# Tuning an antibody Fv against a PapB/FocB regulator

The target is a PapB/FocB family fimbrial expression transcriptional regulator from Enterobacteriaceae.

Target sequence: METFKFTCKKNIKPGSIYHDQLMLLAELAKINSERVISALDDHLVNGMSRKDACKKNEVSQGYLSLSLRRIFHANELITQIIKYYTKDNME

Starting Fv, numbered sequentially along each chain: VH: QVQLVQSGAEVKKPGASVKVSCKASGYTSKSNSIHWVRQAPGQGLEWMGRIYLNRNFIKYAPRLQDRVTMTRDTSTSTVYMELSSLRSEDTAVYYCARYDFLSEKYYWGQGTTVTVSS VL: DVVMTQSPLSLPVTLGQPASISCKSSQSLLNYYGLSMLHWFQQRPGQSPRRLIYKVSNRASGVPDRFSGSGSGTDFTLKISRVEAEDVGVYYCMQSKGSVNTFGQGTRLEIK

Folding the sequences together gives this model.
């Protein structure tokens, strides 16, 4: 059975992930800014638009976009590496 | 192993504030949160909020956000929950609880009884 | 906020008989990966709560296999295949989908 792959464009919708999941992704992506993490939480966990999340948390849209890209990249790597930890994909 | 040890029981009058401490021992990653949950006598559990020991990221339950403040002291591995403008309905046992990602266990403090009476 | 509604709120059961507790959420708890962030806690008389089941169906360490969880999205069930005396207590579901967690009202399990 061939390996199962996800692309960055299919990874994360607004409001689709869990708070604890975001916190792990932020740690992996080395995102430490409290304002940026709050904007990511509002957007990815609670479903707020990028524009509103930026305004609420005083984060530029460019900075949020960069941070989202880093989160999506970390998430993509996890979805690929998880196959080495499940019975269905070991060896 | 993670342990959570809470401060002792408190008796308060309406309108006062209470500050409960929760000291964590053992390994703590930045990703671990410490939750505060309370339980009024004969009632169910109410989630009050979440704080991280190693980063300044806090979320409060919306019903309590105007009266609750959570703080931390990283040097002593201690988190605090302060509830202001106390009312009789705030009489409860207050628990801190922590999910330990490495062991995949939830750890609960022993509880702190707060009694609010005239 | 996500409202969690348990039924029944009181559950008298004869020893050795099965028990079933329902938990419904006001919003879907599914994440991007098709997982539901729904957990079950047990509180025995006079004790702190403990986690029984996490992510719908995963038993926490030390939880007997007579406890099982099922469901998805908005409808979830905790089952005890054969109730034992030590199972007396209050059972809570809790959602952790969003940044704000919420508990169900609790189901008091009693031996009749």
């Amino acid at each position: 059975m061939e390996t199962f792959k996800f692309t960055c464009k299919k990874n994360i919708k607004p409001g689709s992930i869990y708070h604890d999941q975001l916190m792990l992704l932020a740690e992996l992506a080395k995102i430490n800014s409290e304002r940026v993490i709050s904007a990511l939480d509002d957007h990815l966990v609670n479903g707020m638009s990028r524009k509103d999340a930026c305004k609420k948390n005083e984060v530029s849209q460019g900075y949020l976009s960069l941070s989202l890209r880093r989160i999506f990249h970390a998430n993509e790597l996890i979805t690929q590496i998880i196959k080495y930890y499940t019975k269905d994909n070991m060896e | 192993q993670v342990q959570l040890v809470q401060s002792g029981a408190e008796v308060k009058k309406p309108g006062a504030s209470v500050k409960v401490s929760c000291k964590a021992s053992g390994y703590t990653s930045k990703s671990n949160s410490i939750h505060w949950v309370r339980q009024a006598p004969g009632q169910g559990l109410e989630w009050m909020g979440r704080i991280y020991l190693n980063r300044n990221f806090i979320k409060y339950a919306p019903r309590l956000q105007d009266r609750v403040t959570m703080t931390r002291d990283t040097s002593t591995s201690t988190v605090y929950m302060e509830l202001s403008s106390l009312r009789s309905e705030d009489t409860a046992v207050y628990y801190c609880a922590r999910y330990d990602f490495l062991s995949e266990k939830y750890y609960w403090g022993q509880g702190t009884t707060v009694t609010v009476s005239s | 906020d996500v409202v969690m509604t348990q039924s029944p709120l009181s559950l008298p059961v004869t020893l050795g008989q099965p028990a079933s507790i329902s938990c419904k959420s006001s919003q879907s708890l599914l994440n991007y990966y098709g997982l539901s962030m729904l957990h079950w806690f047990q509180q025995r008389p006079g004790q702190s709560p403990r986690r029984l089941i996490y992510k719908v169906s995963n038993r926490a360490s030390g939880v007997p296999d007579r406890f099982s969880g099922s469901g998805s999205g908005t409808d979830f069930t905790l089952k005890i295949s054969r109730v034992e005396a030590e199972d007396v207590g209050v059972y809570y579901c809790m959602q952790s989908k969003g940044s704000v967690n919420t508990f169900g009202q609790g189901t008091r399990l009693e031996i009749k």

All structures and mutation effects described here are computed predictions, not measurements.

## 1. VL S99D

VL S99, in CDR-L3, hydrogen-bonds to target D41 and N46, and its backbone also bonds to N46. Following S99D, predicted affinity decreases relative to the starting design, which remains the running best.

The variant cannot be placed reliably on the target. A likely cause is that aspartate brings a negative charge next to target D41 while removing a hydroxyl that can donate a hydrogen bond.

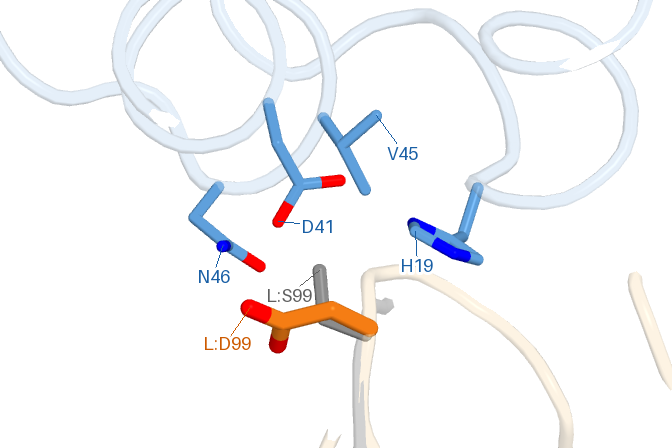
VL S99D overlaid on the earlier design's pose, with the old side chain in gray, the new one in orange and target H19, D41, V45 and N46 in blue. These views use one predicted model apiece and draw its polar contacts as dashes; the text counts only contacts that most of the models share.

## 2. VL K97H

VL K97, in CDR-L3, only grazes target G15, I17, Y18, H19 and V45. In the modelled complex, the K97H variant binds about as favorably as the running best.

Histidine rests against target Y18, while VH F57 loses contact with target D41. The two changes may offset each other, and K97 stays.

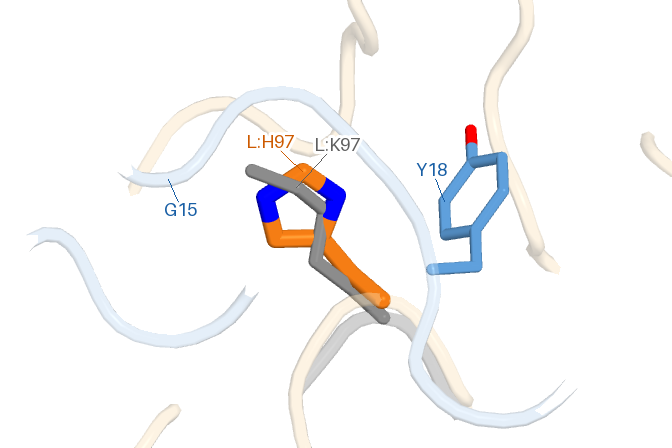
VL K97H beside target G15 and Y18.

## 3. VH F57V

VH F57, in CDR-H2, lies against target H19, M23, I37, S38 and D41. In the F57V variant, the binder's predicted hold on the target is weaker.

No dependable binding geometry emerges. Valine is hydrophobic too, but it is probably too short to cover the helical surface that the ring spans. F57 is retained.

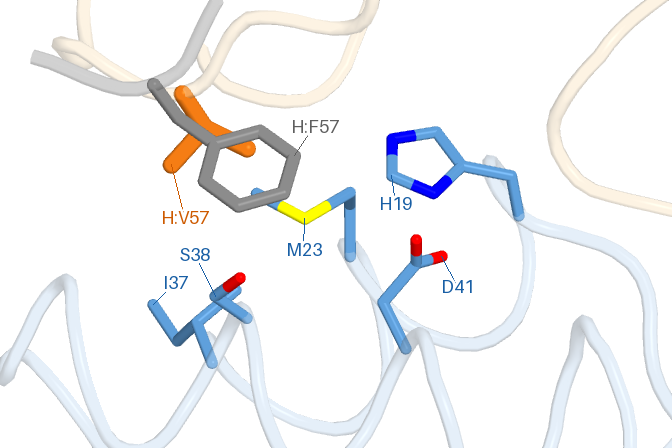
VH F57V with target H19, M23, I37, S38 and D41.

## 4. VH Y52V

VH Y52, in CDR-H2, hydrogen-bonds to target H19 and leans on target M23. As a result of Y52V, predicted affinity is lost, so tyrosine stays.

The complex is too uncertain to show new contacts. Valine has neither a hydroxyl nor a ring, so it plausibly gives up both the polar bond and the packing.

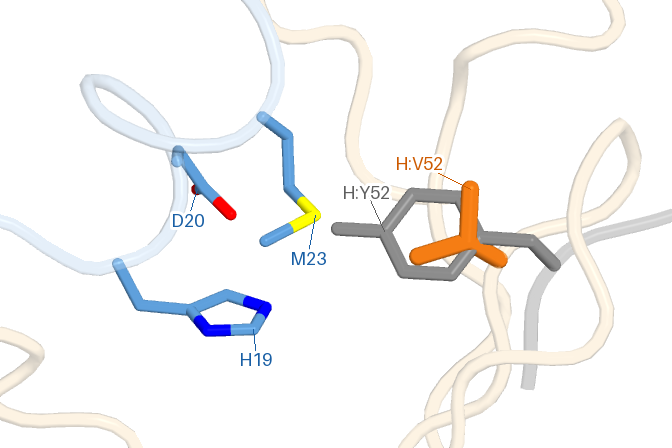
VH Y52V near target H19, D20 and M23.

## 5. VL G98L

VL G98, in CDR-L3, makes only glancing contact with target H19, V45 and N46. With G98L, the binder is predicted to perform like the running best.

Leucine merely brushes target N46, and VH F57 loses its contact with target D41. The added bulk seems to find no surface to bury against, and it is not carried forward.

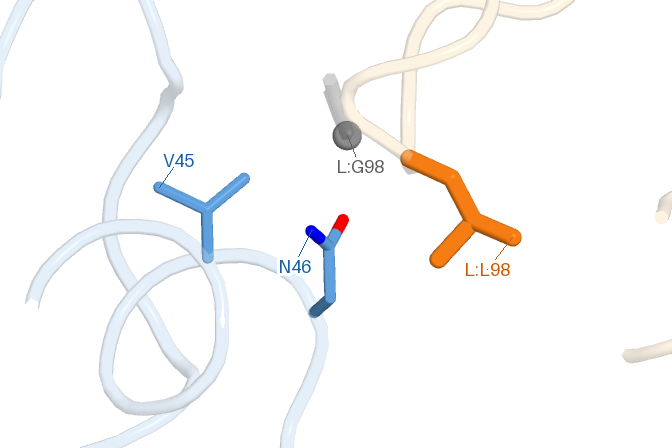
VL G98L next to target V45 and N46.

## 6. VL N31S/K97W

VL N31, in CDR-L1, sits against target Y18, while VL K97 skims the nearby target loop, H19 and V45. In sum, N31S/K97W is predicted to be a neutral change, and neither mutation is kept.

Serine still touches target Y18, and tryptophan settles onto target G15 and V45. However, VL S99 loses a hydrogen bond to target N46, and VH F57 no longer meets target D41. Gains and losses may cancel, though the effect of each mutation cannot be separated.

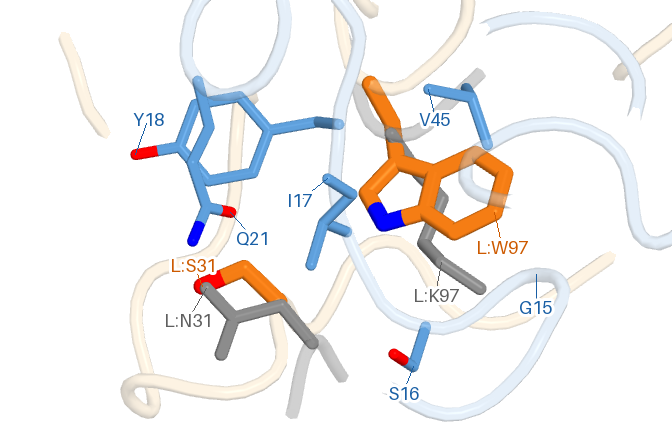
VL N31S/K97W with target G15, S16, I17, Y18, Q21 and V45.

## 7. VH N56M

VH N56, in CDR-H2, touches target E34 and hydrogen-bonds to it. Following N56M, computed affinity decreases compared with the running best.

Where this variant sits is uncertain. Methionine's flexible, nonpolar side chain cannot donate a hydrogen bond, which probably makes it a poorer neighbor for glutamate. N56 stays.

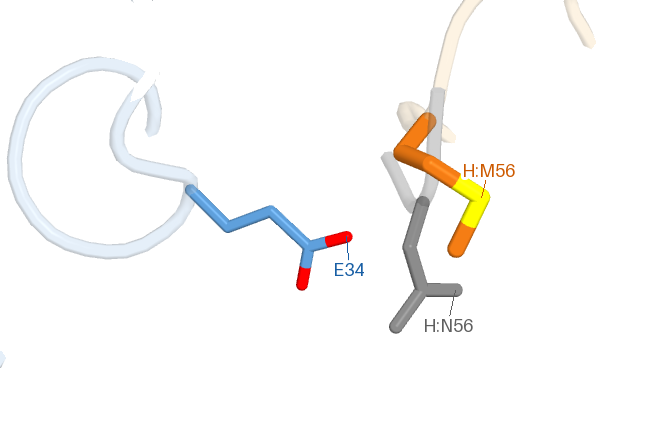
VH N56M beside target E34.

## 8. VL M37P

VL M37, in CDR-L1, contacts target Y18. In the modelled complex, the M37P variant binds about as favorably as the running best.

Proline touches the same tyrosine, suggesting that either nonpolar side chain can supply this contact. Methionine is retained.

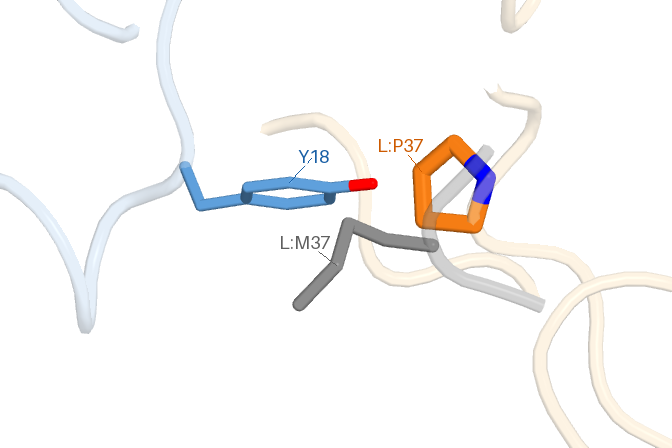
VL M37P beside target Y18.

## 9. VH K30R/S31F

In CDR-H1, VH K30 scarcely reaches target E27, while VH S31 hydrogen-bonds to it. In the K30R/S31F variant, the binder's predicted hold is stronger, and it becomes the running best.

Arginine forms a salt bridge with target E27, and phenylalanine lies across target L24 and E27. Elsewhere, VH Y99 gains a hydrogen bond to target D20, and VH F101 reaches target M23. Charge pairing and extra buried surface probably outweigh the lost serine bond, but neither mutation can be credited alone.

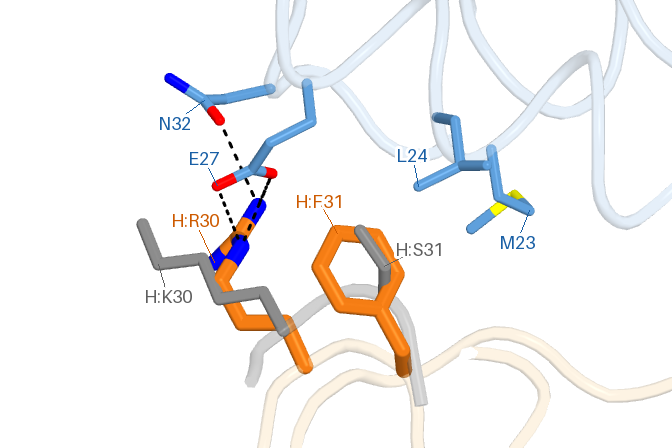
VH K30R/S31F with target M23, L24, E27 and N32.

## 10. VL S99H

The small hydroxyl of VL S99 bonds to target D41 and N46. As a result of S99H, a large amount of predicted affinity is lost, and serine stays.

The prediction gives no trustworthy arrangement of the complex. Histidine adds no negative charge, so repulsion cannot explain both this result and S99D. A shared explanation may be that the site needs serine's small size and bonding geometry.

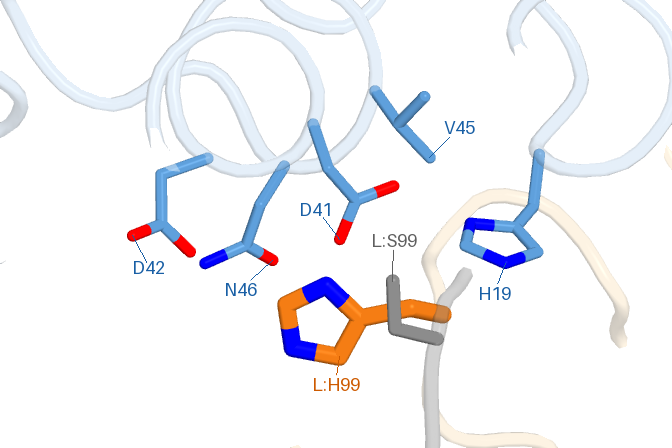
VL S99H among target H19, D41, D42, V45 and N46.

## 11. VH N56H

In the running best, VH N56 rests on target E34 and bonds to it through the binder's backbone. With N56H, the binder is expected to perform like the running best.

Histidine preserves both contacts. Taken with N56M, which was made in an earlier background, this suggests that the position prefers a polar side chain but need not be asparagine. N56H is not adopted.

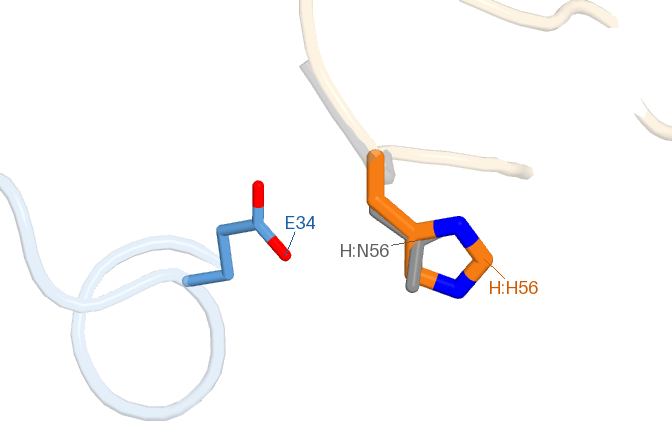
VH N56H beside target E34.

## 12. VL N31T

VL N31 now hydrogen-bonds to target Y18 as well as touching it. The prediction for N31T is an improvement, and the mutation joins the running best.

Threonine keeps both interactions and adds contact with target S16. Its hydroxyl can preserve the bond while its methyl group probably improves the fit against the loop. Serine lacks that methyl and brought no gain, although it was tried only alongside K97W.

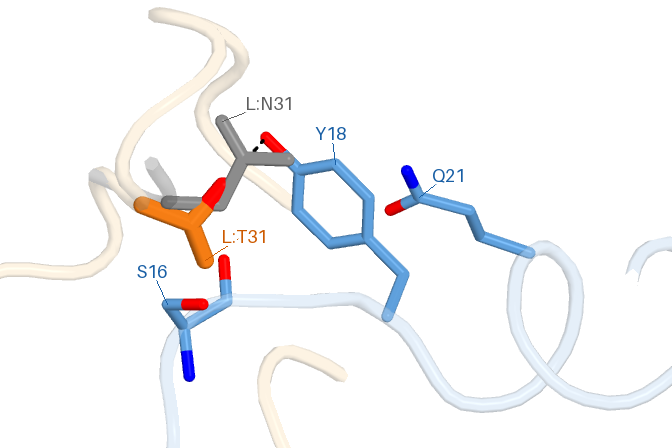
VL N31T with target S16, Y18 and Q21.

## 13. VH F57W

VH F57 still covers target H19, M23, I37, S38 and D41. In the modelled complex, the F57W variant binds about as favorably as the running best, so phenylalanine stays.

Tryptophan keeps target H19, I37 and D41 and hydrogen-bonds to S38, but leaves M23. VH R50 trades its contacts with target H19 for a salt bridge to target D20, and VL T31 reaches target I17. Considering valine's result, a broad aromatic face seems to matter more than which ring supplies it.

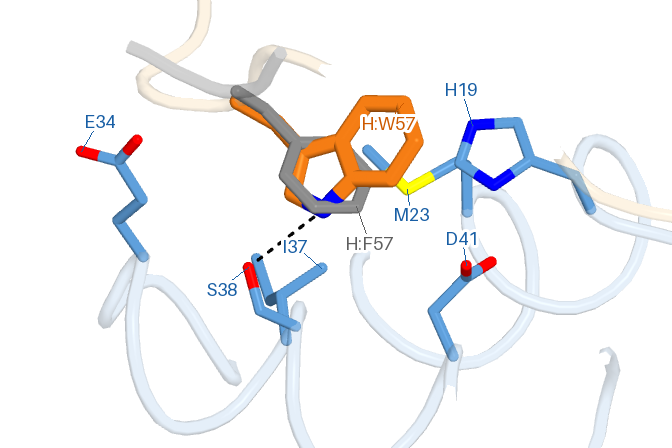
VH F57W with target H19, M23, E34, I37, S38 and D41.

## 14. VL L35E

VL L35, in CDR-L1, lies against target Y18 and bonds to it through the binder's backbone. In the L35E variant, the predicted hold on the target is much stronger, making it the running best.

Glutamate hydrogen-bonds to target Y18; a carboxylate is a good acceptor for a tyrosine hydroxyl. Salt bridges appear from VH R50 to target D20 and from VH K59 to target D41, and VL Y32 gains contact with target S16. Meanwhile, VH R50 loses its bond to target H19, VH F101 leaves target M23, and VL T31 leaves target S16. The large gain may reflect this wider adjustment as well as the local bond.

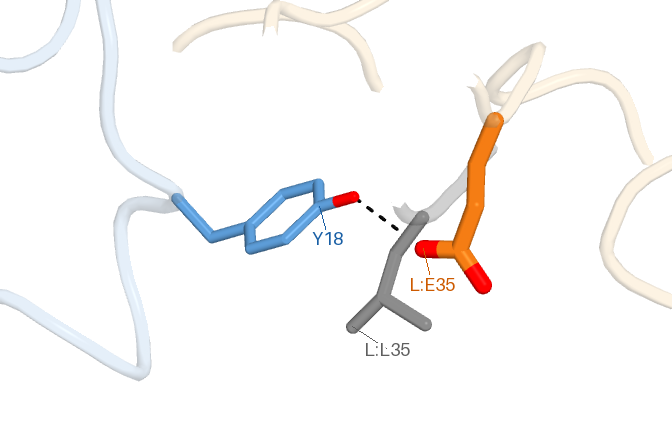
VL L35E beside target Y18.

## 15. VH R55K

VH R55, in CDR-H2, lies along target M23 and E27, bonding to the backbone of the first and forming a salt bridge with the second. As a result of R55K, predicted affinity is lost, and arginine stays.

Lysine keeps the salt bridge, touches target M23, A26, E27 and I37, and bonds to target N32. Hydrogen bonds also appear from VH Y52 to target D20 and from VH N56 to target E34, so the contacts do not readily explain the decline. The cost may lie in the lost bonds to the backbones of target M23 and N32 (the latter from VH N56), or the lost bridge from VH R50 to target D20.

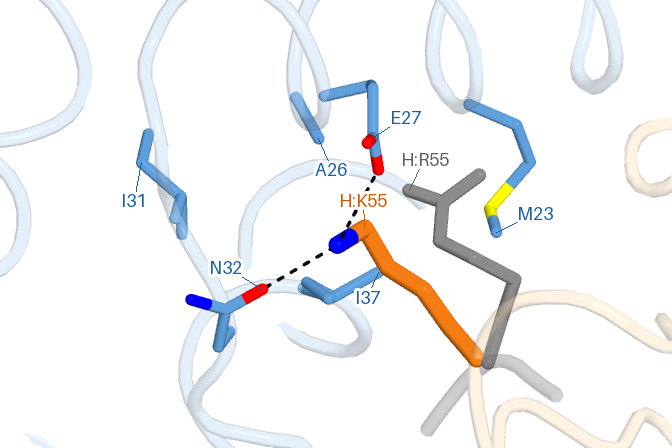
VH R55K with target M23, A26, E27, I31, N32 and I37.

## What the predictions favor

The best design overall carries VH K30R/S31F and VL N31T/L35E, and is predicted to bind far better than the starting Fv.

Final sequence: VH: QVQLVQSGAEVKKPGASVKVSCKASGYTSRFNSIHWVRQAPGQGLEWMGRIYLNRNFIKYAPRLQDRVTMTRDTSTSTVYMELSSLRSEDTAVYYCARYDFLSEKYYWGQGTTVTVSS VL: DVVMTQSPLSLPVTLGQPASISCKSSQSLLTYYGESMLHWFQQRPGQSPRRLIYKVSNRASGVPDRFSGSGSGTDFTLKISRVEAEDVGVYYCMQSKGSVNTFGQGTRLEIK

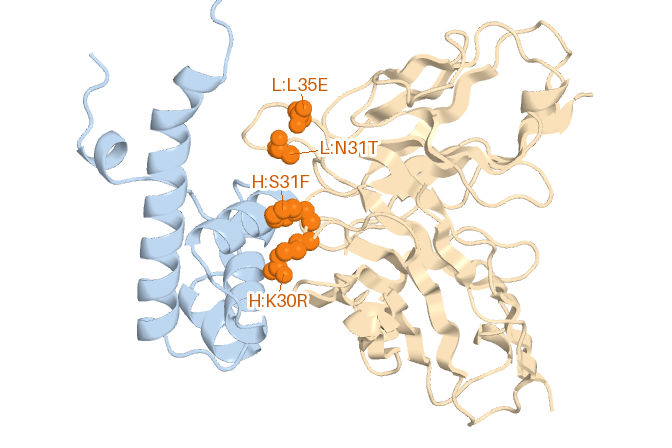
The final complex, with the target in pale blue, the binder in pale orange and side chains that differ from the start as orange spheres.

Along the target's helices, the predictions favor aromatic side chains: VH F31 on target L24 and E27, VH Y52 on target H19 and M23, and phenylalanine or tryptophan at VH 57 over target H19, I37 and D41. Basic residues complement the surrounding acids, with VH R30 and R55 at target E27, VH R50 at target D20, and VH K59 at target D41 and D42.

Around target Y18, they favor hydrogen-bonding partners, namely VL T31 and E35. Serine is preferred at VL 99, facing target D41 and N46, and a polar residue at VH 56, beside target E34.

They disfavor aspartate or histidine at VL 99, valine in place of the rings at VH 52 and 57, methionine at VH 56, and lysine at VH 55. Bulkier side chains at VL 97 and 98, or proline at VL 37, bring no predicted advantage in the variants tried.